# Side-chain swaps in a minibinder against a DUF1971 protein

The target was a DUF1971 domain-containing protein from Gammaproteobacteria. Its site consisted mostly of strands and loops, with a mixture of charged, polar and hydrophobic side chains.

Target sequence: MQRVIEGFHLDRFQEWVAELECGHELQMKHNPPYMECRWIGTGKGRQEHIGDSVECVDCDMPKIPDGMTLVETTRVYQRSDMPSEWQTGFSTEPGVWARVVVKEGMLQFVIEPGVPASRGFLLDKGFAGVMAPDLTHSLSPAMGDVQFYIEYYSA

The binder was a 64-residue miniprotein with three helices.

Starting sequence: SPELDNIYYQLKQILQTRPLSKKIKKFLEDLIQFIKNVLESGEDKYKEVERRVQEFAKALSAEN

All structures were computed, and so was every gain, loss or lack of change in binding; nothing was measured. Each mutant was made from and compared with the parent sequence, meaning the best design up to that point. Swaps always refer to the binder.

## Across the three helices

The first mutant combined T17K, Q33M and V53F, and predicted affinity increased. In helix 1, T17 had rested against target D58, and lysine added a salt bridge to it. In helix 2, M33 lay against target F13, as glutamine had. In helix 3, V53 had reached only target M143, whereas the phenylalanine ring also met M106, L122 and A142. Nearby, binder Q16 gained a hydrogen bond to target E25, while binder Q13 lost its hold on target D58. Charge pairing and fuller hydrophobic contact may both have helped, but their shares could not be separated. All three swaps were carried forward.

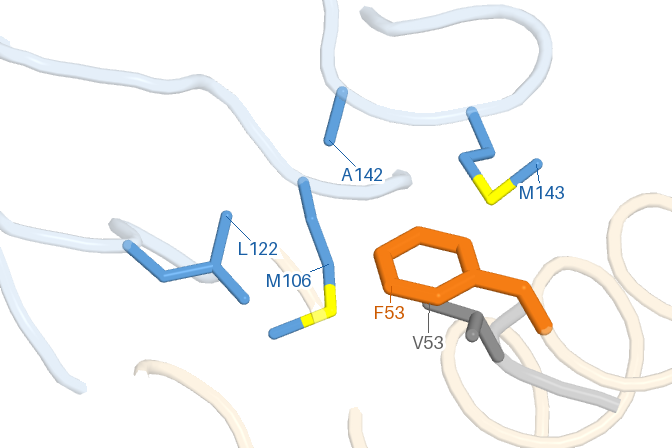
V53F beside target M106, L122, A142 and M143, with the old side chain in gray, the new one in orange and target residues in blue. Here and below, any dashes link polar atoms that lie close in one sampled model; a bond that most other predictions lack is treated as absent in the text.

With I7E, predicted binding was weaker. I7 in helix 1 had touched target M143, and the glutamate mutant could not be placed reliably on the target. A charged group gives up favorable contact with water when pressed against a nonpolar surface, which probably made it a poor fit here. I7 was retained.

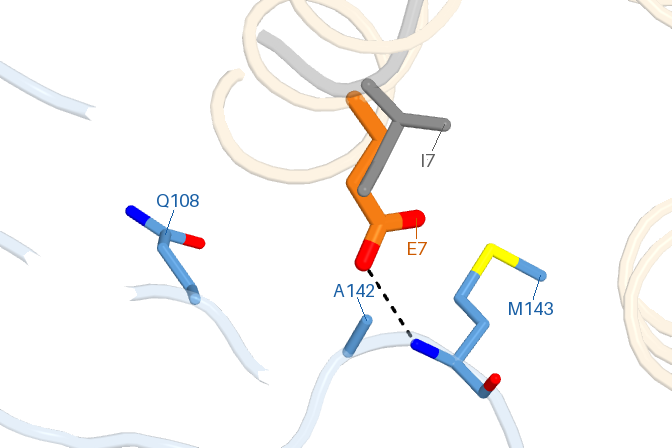
I7E near target Q108, A142 and M143.

Y9D, Q10Y and R18S together lowered predicted affinity sharply. In helix 1, Y9 had lain against target Q27 and K29, and Q10 against target L122. R18, in the following loop, had formed a salt bridge with target D124. Serine could not supply that charge, but with no trustworthy model of the complex, the blame could not be assigned. The swaps were discarded.

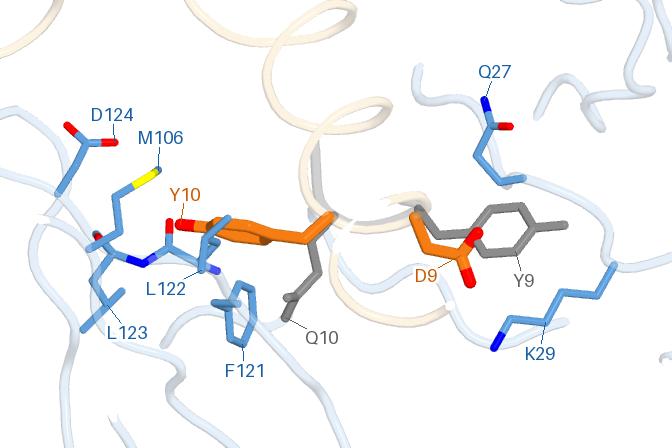
Q10Y and Y9D, laid onto the parent's pose, near target Q27, K29, F121 and L122.

I32L left predicted affinity about the same. Both isomers contacted target F13 from helix 2, suggesting that the ring accepted either shape. Elsewhere, binder K36 gained a hydrogen bond to the backbone of target F13, and binder Q16 lost its bond to target E25. The parent sequence kept isoleucine.

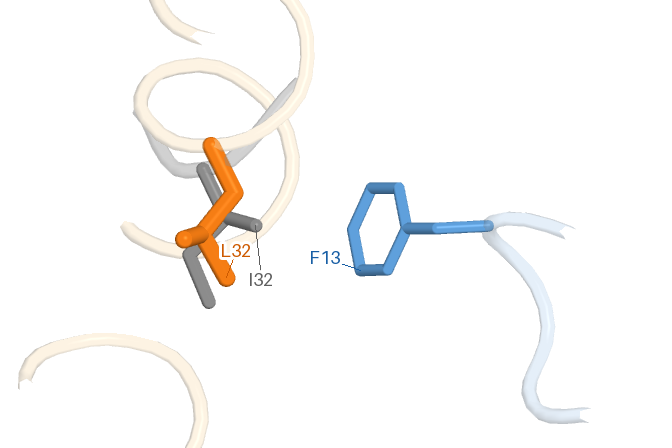
I32L next to target F13.

For the combination of R18M, M33F and E50K, predicted binding was much weaker. In the parent sequence, R18 had paired with target D124, M33 had touched target F13, and E50 in helix 3 had leaned on target M143. No dependable bound arrangement emerged. Losing the salt bridge was a plausible cause, although the bulkier ring or the reversed charge could also have mattered. None was adopted.

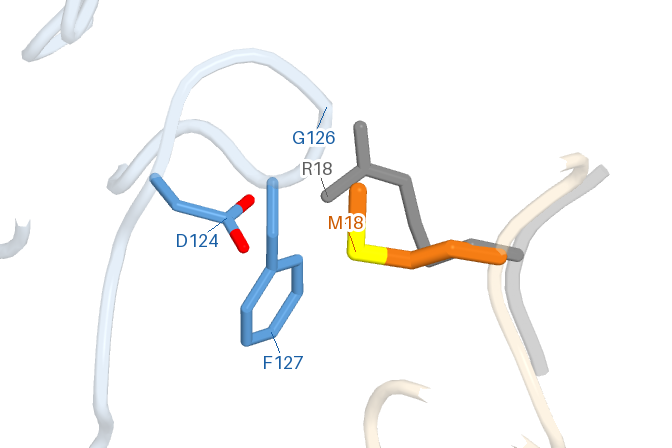
R18M near target D124, G126 and F127.

Predicted affinity fell steeply with I32M, F53N and F56Y. I32 had contacted target F13, while F53 and its helix 3 neighbor F56 had both met target M106. The mutant's position on the target was uncertain. Asparagine is small and polar, and tyrosine adds a hydroxyl, so these swaps may have spoiled the nonpolar face that helix 3 presented. The parent sequence stood.

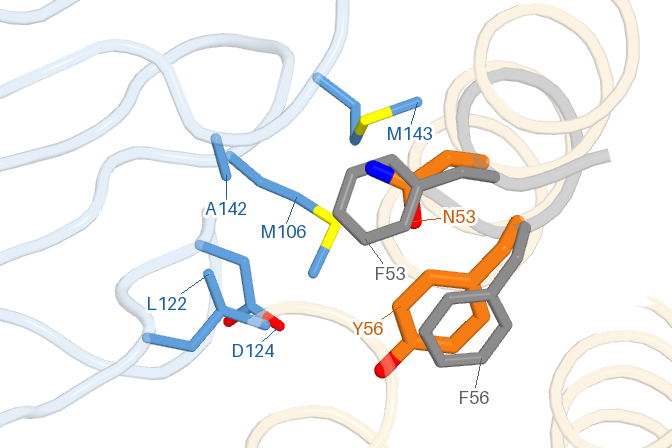
F53N and F56Y among target M106, L122, D124 and M143.

## Polar contacts and the surface around target M143

Y9N made little difference to predicted binding. The helix 1 tyrosine had rested on target Q27 and K29; asparagine instead touched target H30 and hydrogen-bonded to its backbone. The new polar contact may have compensated for the missing ring. The swap was not carried forward.

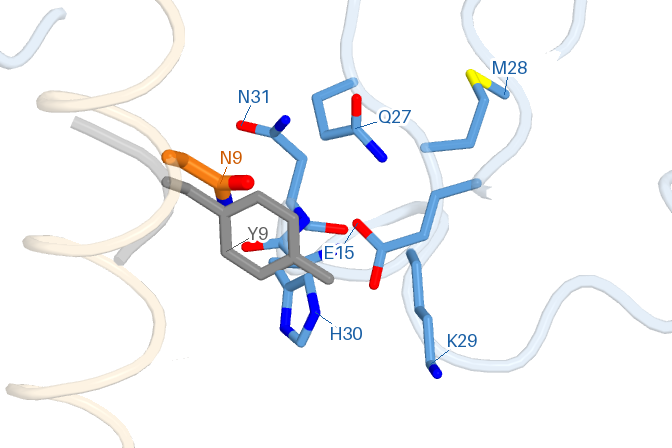
Y9N near target Q27, K29 and H30.

The mutant carrying R18Y and E50F had far lower predicted affinity. Aromatic rings replaced the loop arginine that had paired with target D124 and the helix 3 glutamate that had touched target M143. Their new contacts could not be established, and both swaps were dropped. Loss of the charge pair again offered an explanation, though position 50 had changed too.

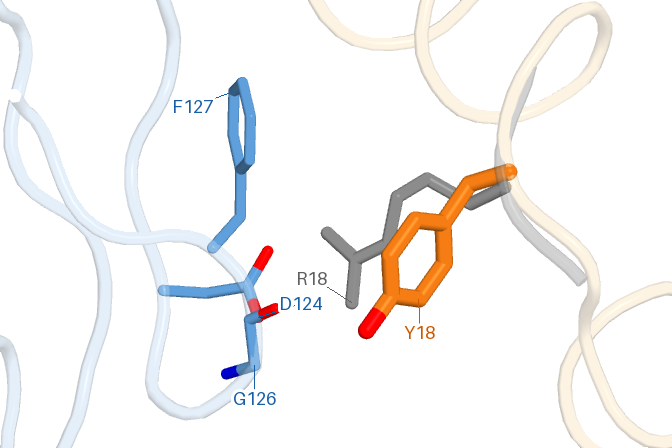
R18Y, overlaid on the parent's pose, with target D124, G126 and F127.

L4F, I7L and V49W produced a large decrease in predicted affinity. L4 and I7 in helix 1 and V49 in helix 3 had all converged on target M143. The replacements were hydrophobic too, yet gave no reliable complex. Two large rings may have crowded this junction, since matching polarity does not guarantee a matching shape. The original residues stayed.

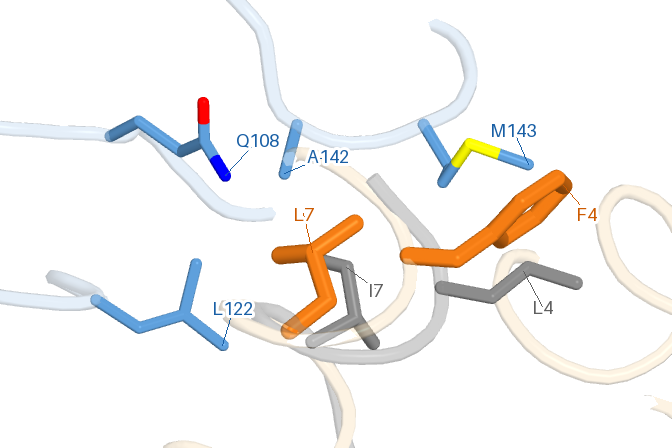
I7L and L4F near target Q108, L122, A142 and M143.

After Q16K, predicted affinity was essentially unchanged. Q16 in helix 1 had hydrogen-bonded to target E25, and lysine formed a salt bridge with the same partner. Water competes for charged groups, which may explain why exchanging one polar interaction for another brought no clear benefit. Glutamine was kept.

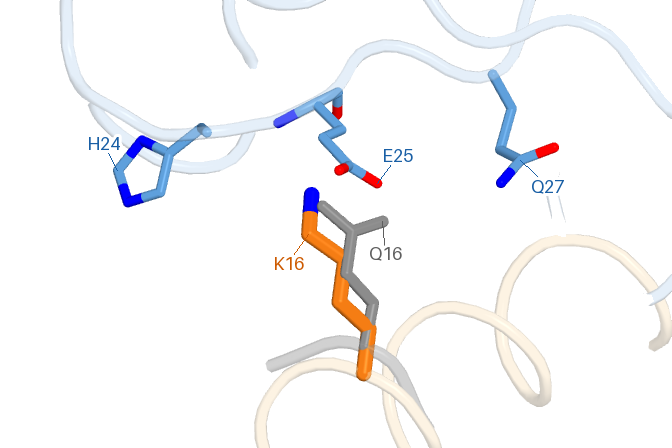
Q16K beside target H24, E25 and Q27.

Predicted binding held steady with L60H. The helix 3 leucine had touched target D124, and histidine preserved that contact while adding a hydrogen bond. However, neighboring binder S61 lost its hydrogen bond to target E104, so gains and losses may have cancelled. The parent sequence retained L60.

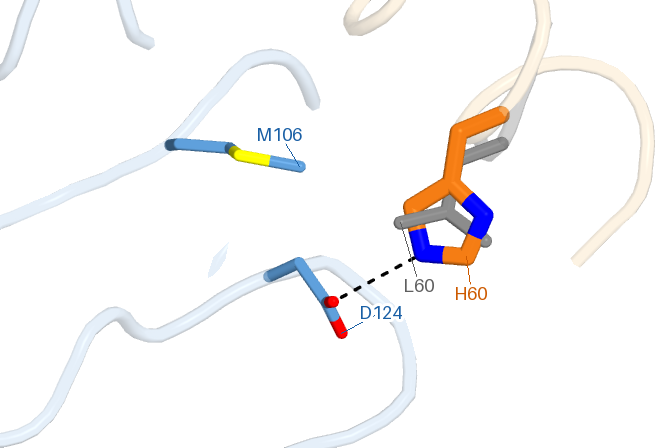
L60H with target M106 and D124.

## Helix 3 and the patch around target M106

When Y8N, E50S and F53W were combined, predicted binding became far weaker. Y8 in helix 1 had hydrogen-bonded to target E15, E50 had touched target M143, and F53 had covered the adjoining hydrophobic patch. The modelling settled on no clear placement. Tryptophan may have been too bulky, or the shorter side chains may have fallen short of their partners. All three swaps were set aside.

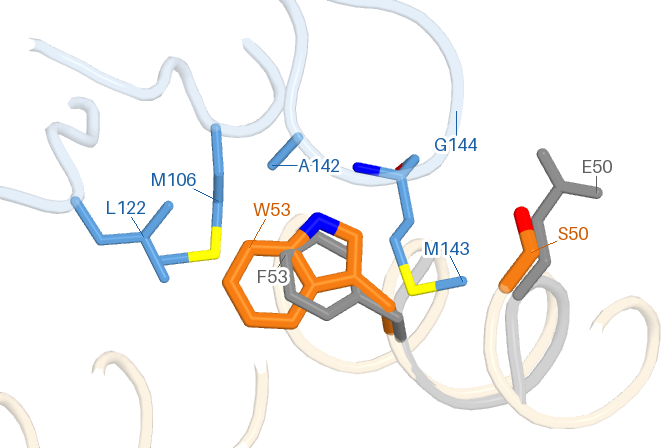
F53W and E50S, laid onto the parent's pose, near target M106, L122, M143 and G144.

R18E with F53L gave much lower predicted affinity. The loop swap put a negative charge where arginine had paired with target D124, inviting repulsion. The helix 3 swap removed the ring that had spanned target M106, L122, A142 and M143. No credible complex was available to show either effect, and the pair was rejected.

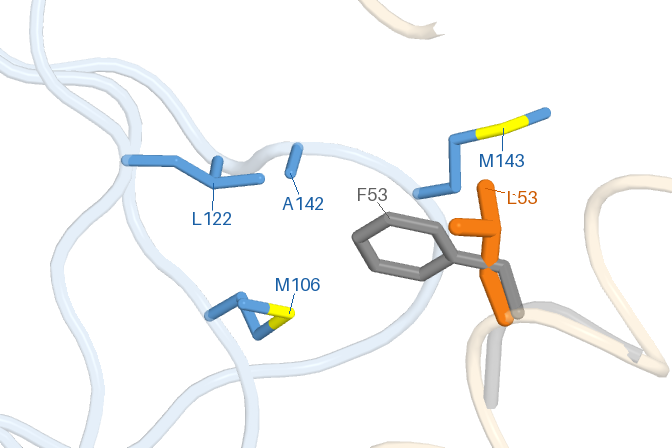
F53L, superimposed on the parent's pose, with target M106, L122, A142 and M143.

F53L alone decreased predicted affinity. This mutant also lacked a reliable placement, but it isolated a preference for phenylalanine over leucine, perhaps because the flat ring fitted the patch better. A ring was not essential for a modelled complex, as the starting valine had shown. The decrease was smaller than with R18E included, suggesting that the charge reversal had carried its own cost. F53 remained.

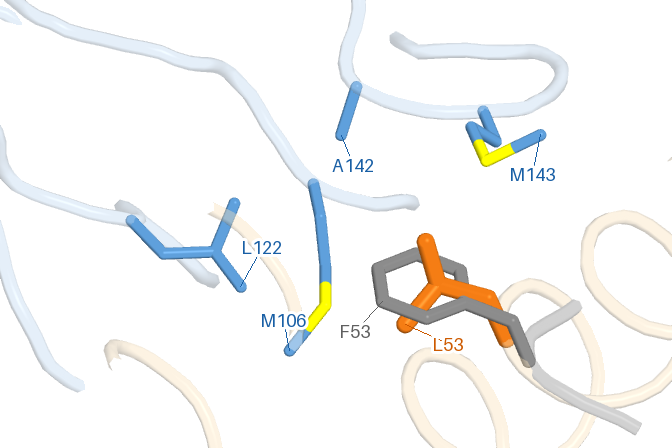
F53L facing target M106, L122, A142 and M143.

## Helix 1, the binder's tail and the region around target L122

I14M and N64Q together made predicted binding stronger. I14 in helix 1 had contacted target L122, and the longer, flexible methionine reached target M106 as well. At the binder's tail, Q64 touched target K125 and G126, just as asparagine had. Binder Q10 also gained a hydrogen bond to the backbone of target F121. Wider hydrophobic coverage was a reasonable explanation, although neither swap was tested alone. Both entered the parent sequence.

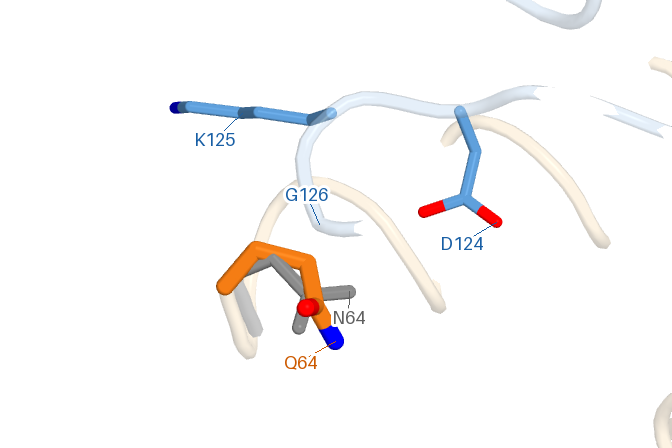
N64Q near target D124, K125 and G126.

With Y9R, K36I and V49D, predicted affinity dropped greatly. Y9 had touched target K29, K36 in helix 2 had only grazed target F13 and E15, and V49 had sat against target M143. The new contacts were unresolved. Aspartate at a nonpolar contact was a likely liability, echoing I7E, but the other swaps could have contributed. None was kept.

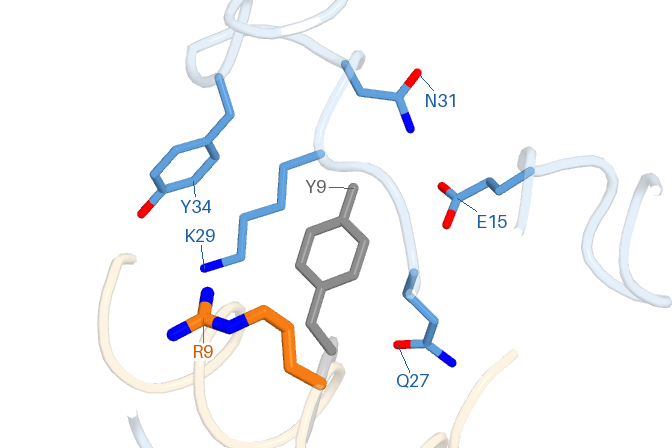
Y9R, laid onto the parent's pose, near target E15, Q27, K29 and Y34.

Predicted affinity was lower for D5L plus M14Y, both in helix 1. Leucine stayed against target Y34 but lost the hydrogen bond that aspartate had made. Y14 kept the contacts with target M106 and L122 and added a hydrogen bond to D124. Meanwhile, binder F53 lost contact with target L122, and binder Q10 lost its bond to target F121. The rigid tyrosine may have displaced its neighbors, or the lost bond at position 5 may have mattered. D5 and M14 stayed.

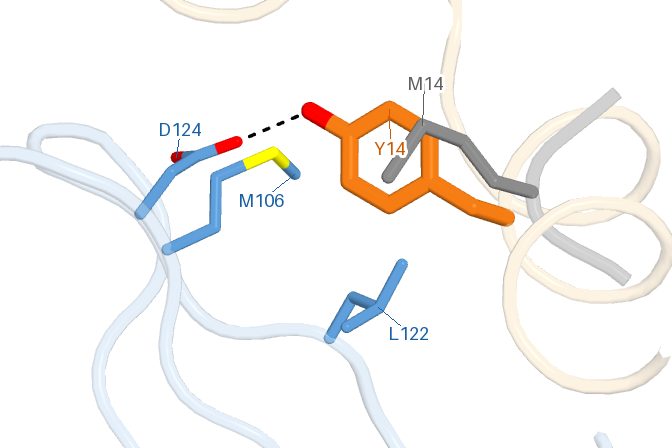
M14Y beside target M106, L122 and D124.

Q10L increased predicted affinity by a large margin. The helix 1 glutamine had touched target L122 and hydrogen-bonded to the backbone of F121. Leucine gave up that bond and settled against target Q108, G120, F121 and L122, while binder Q54 gained a hydrogen bond to the backbone of target M143. Covering these strands with a compact nonpolar side chain was probably worth more than the glutamine's bond, because an amide is costly to remove from water. The swap was kept.

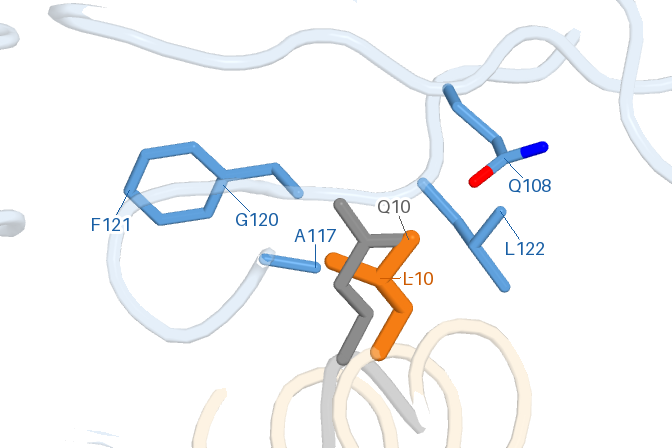
Q10L with target Q108, A117, G120, F121 and L122.

## The whole interface

The Q10L mutant was the best design overall, with far stronger predicted binding than the start. It carried Q10L, I14M, T17K, Q33M, V53F and N64Q.

Final sequence: SPELDNIYYLLKQMLQKRPLSKKIKKFLEDLIMFIKNVLESGEDKYKEVERRFQEFAKALSAEQ

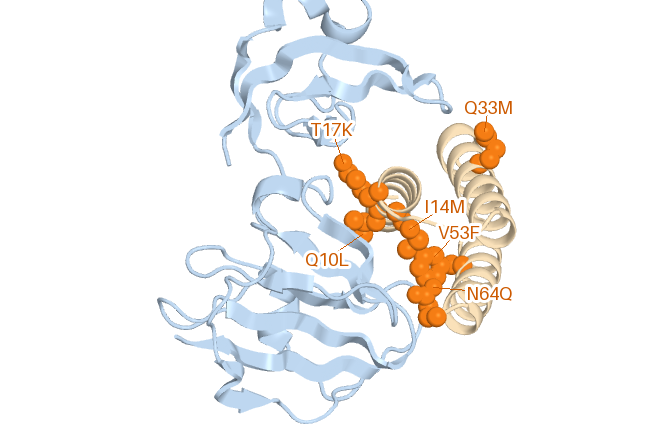
The final complex, with the target in pale blue, the binder in pale orange and side chains that differ from the start as orange spheres.

The predictions favored well-fitted nonpolar side chains over target M106, L122, M143 and the adjoining strands. Single swaps gave the clearest evidence, supporting leucine at binder position 10, phenylalanine at 53 and isoleucine over glutamate at 7. Binder M14, V49 and F56 added to this surface, though their individual contributions were not isolated.

Around that patch, the favored design met target acids with positive charges: binder R18 with target D124, binder K17 with target D58, and the untested binder K12 with target D11 and E15. Nonpolar binder L15, I32 and M33 gathered around target F13. There was some latitude, since Y9N, Q16K, I32L and L60H each preserved predicted affinity.

The predictions argued against an acid at binder position 7 and leucine at 53. Less certainly, because the swaps came in groups, they disfavored removing R18, making positions 49 or 53 polar, and crowding the hydrophobic patch with further large rings. An added hydrogen bond or salt bridge did not by itself ensure higher predicted affinity; the largest computed gain came from a modestly sized hydrophobic side chain lying along the target's strands.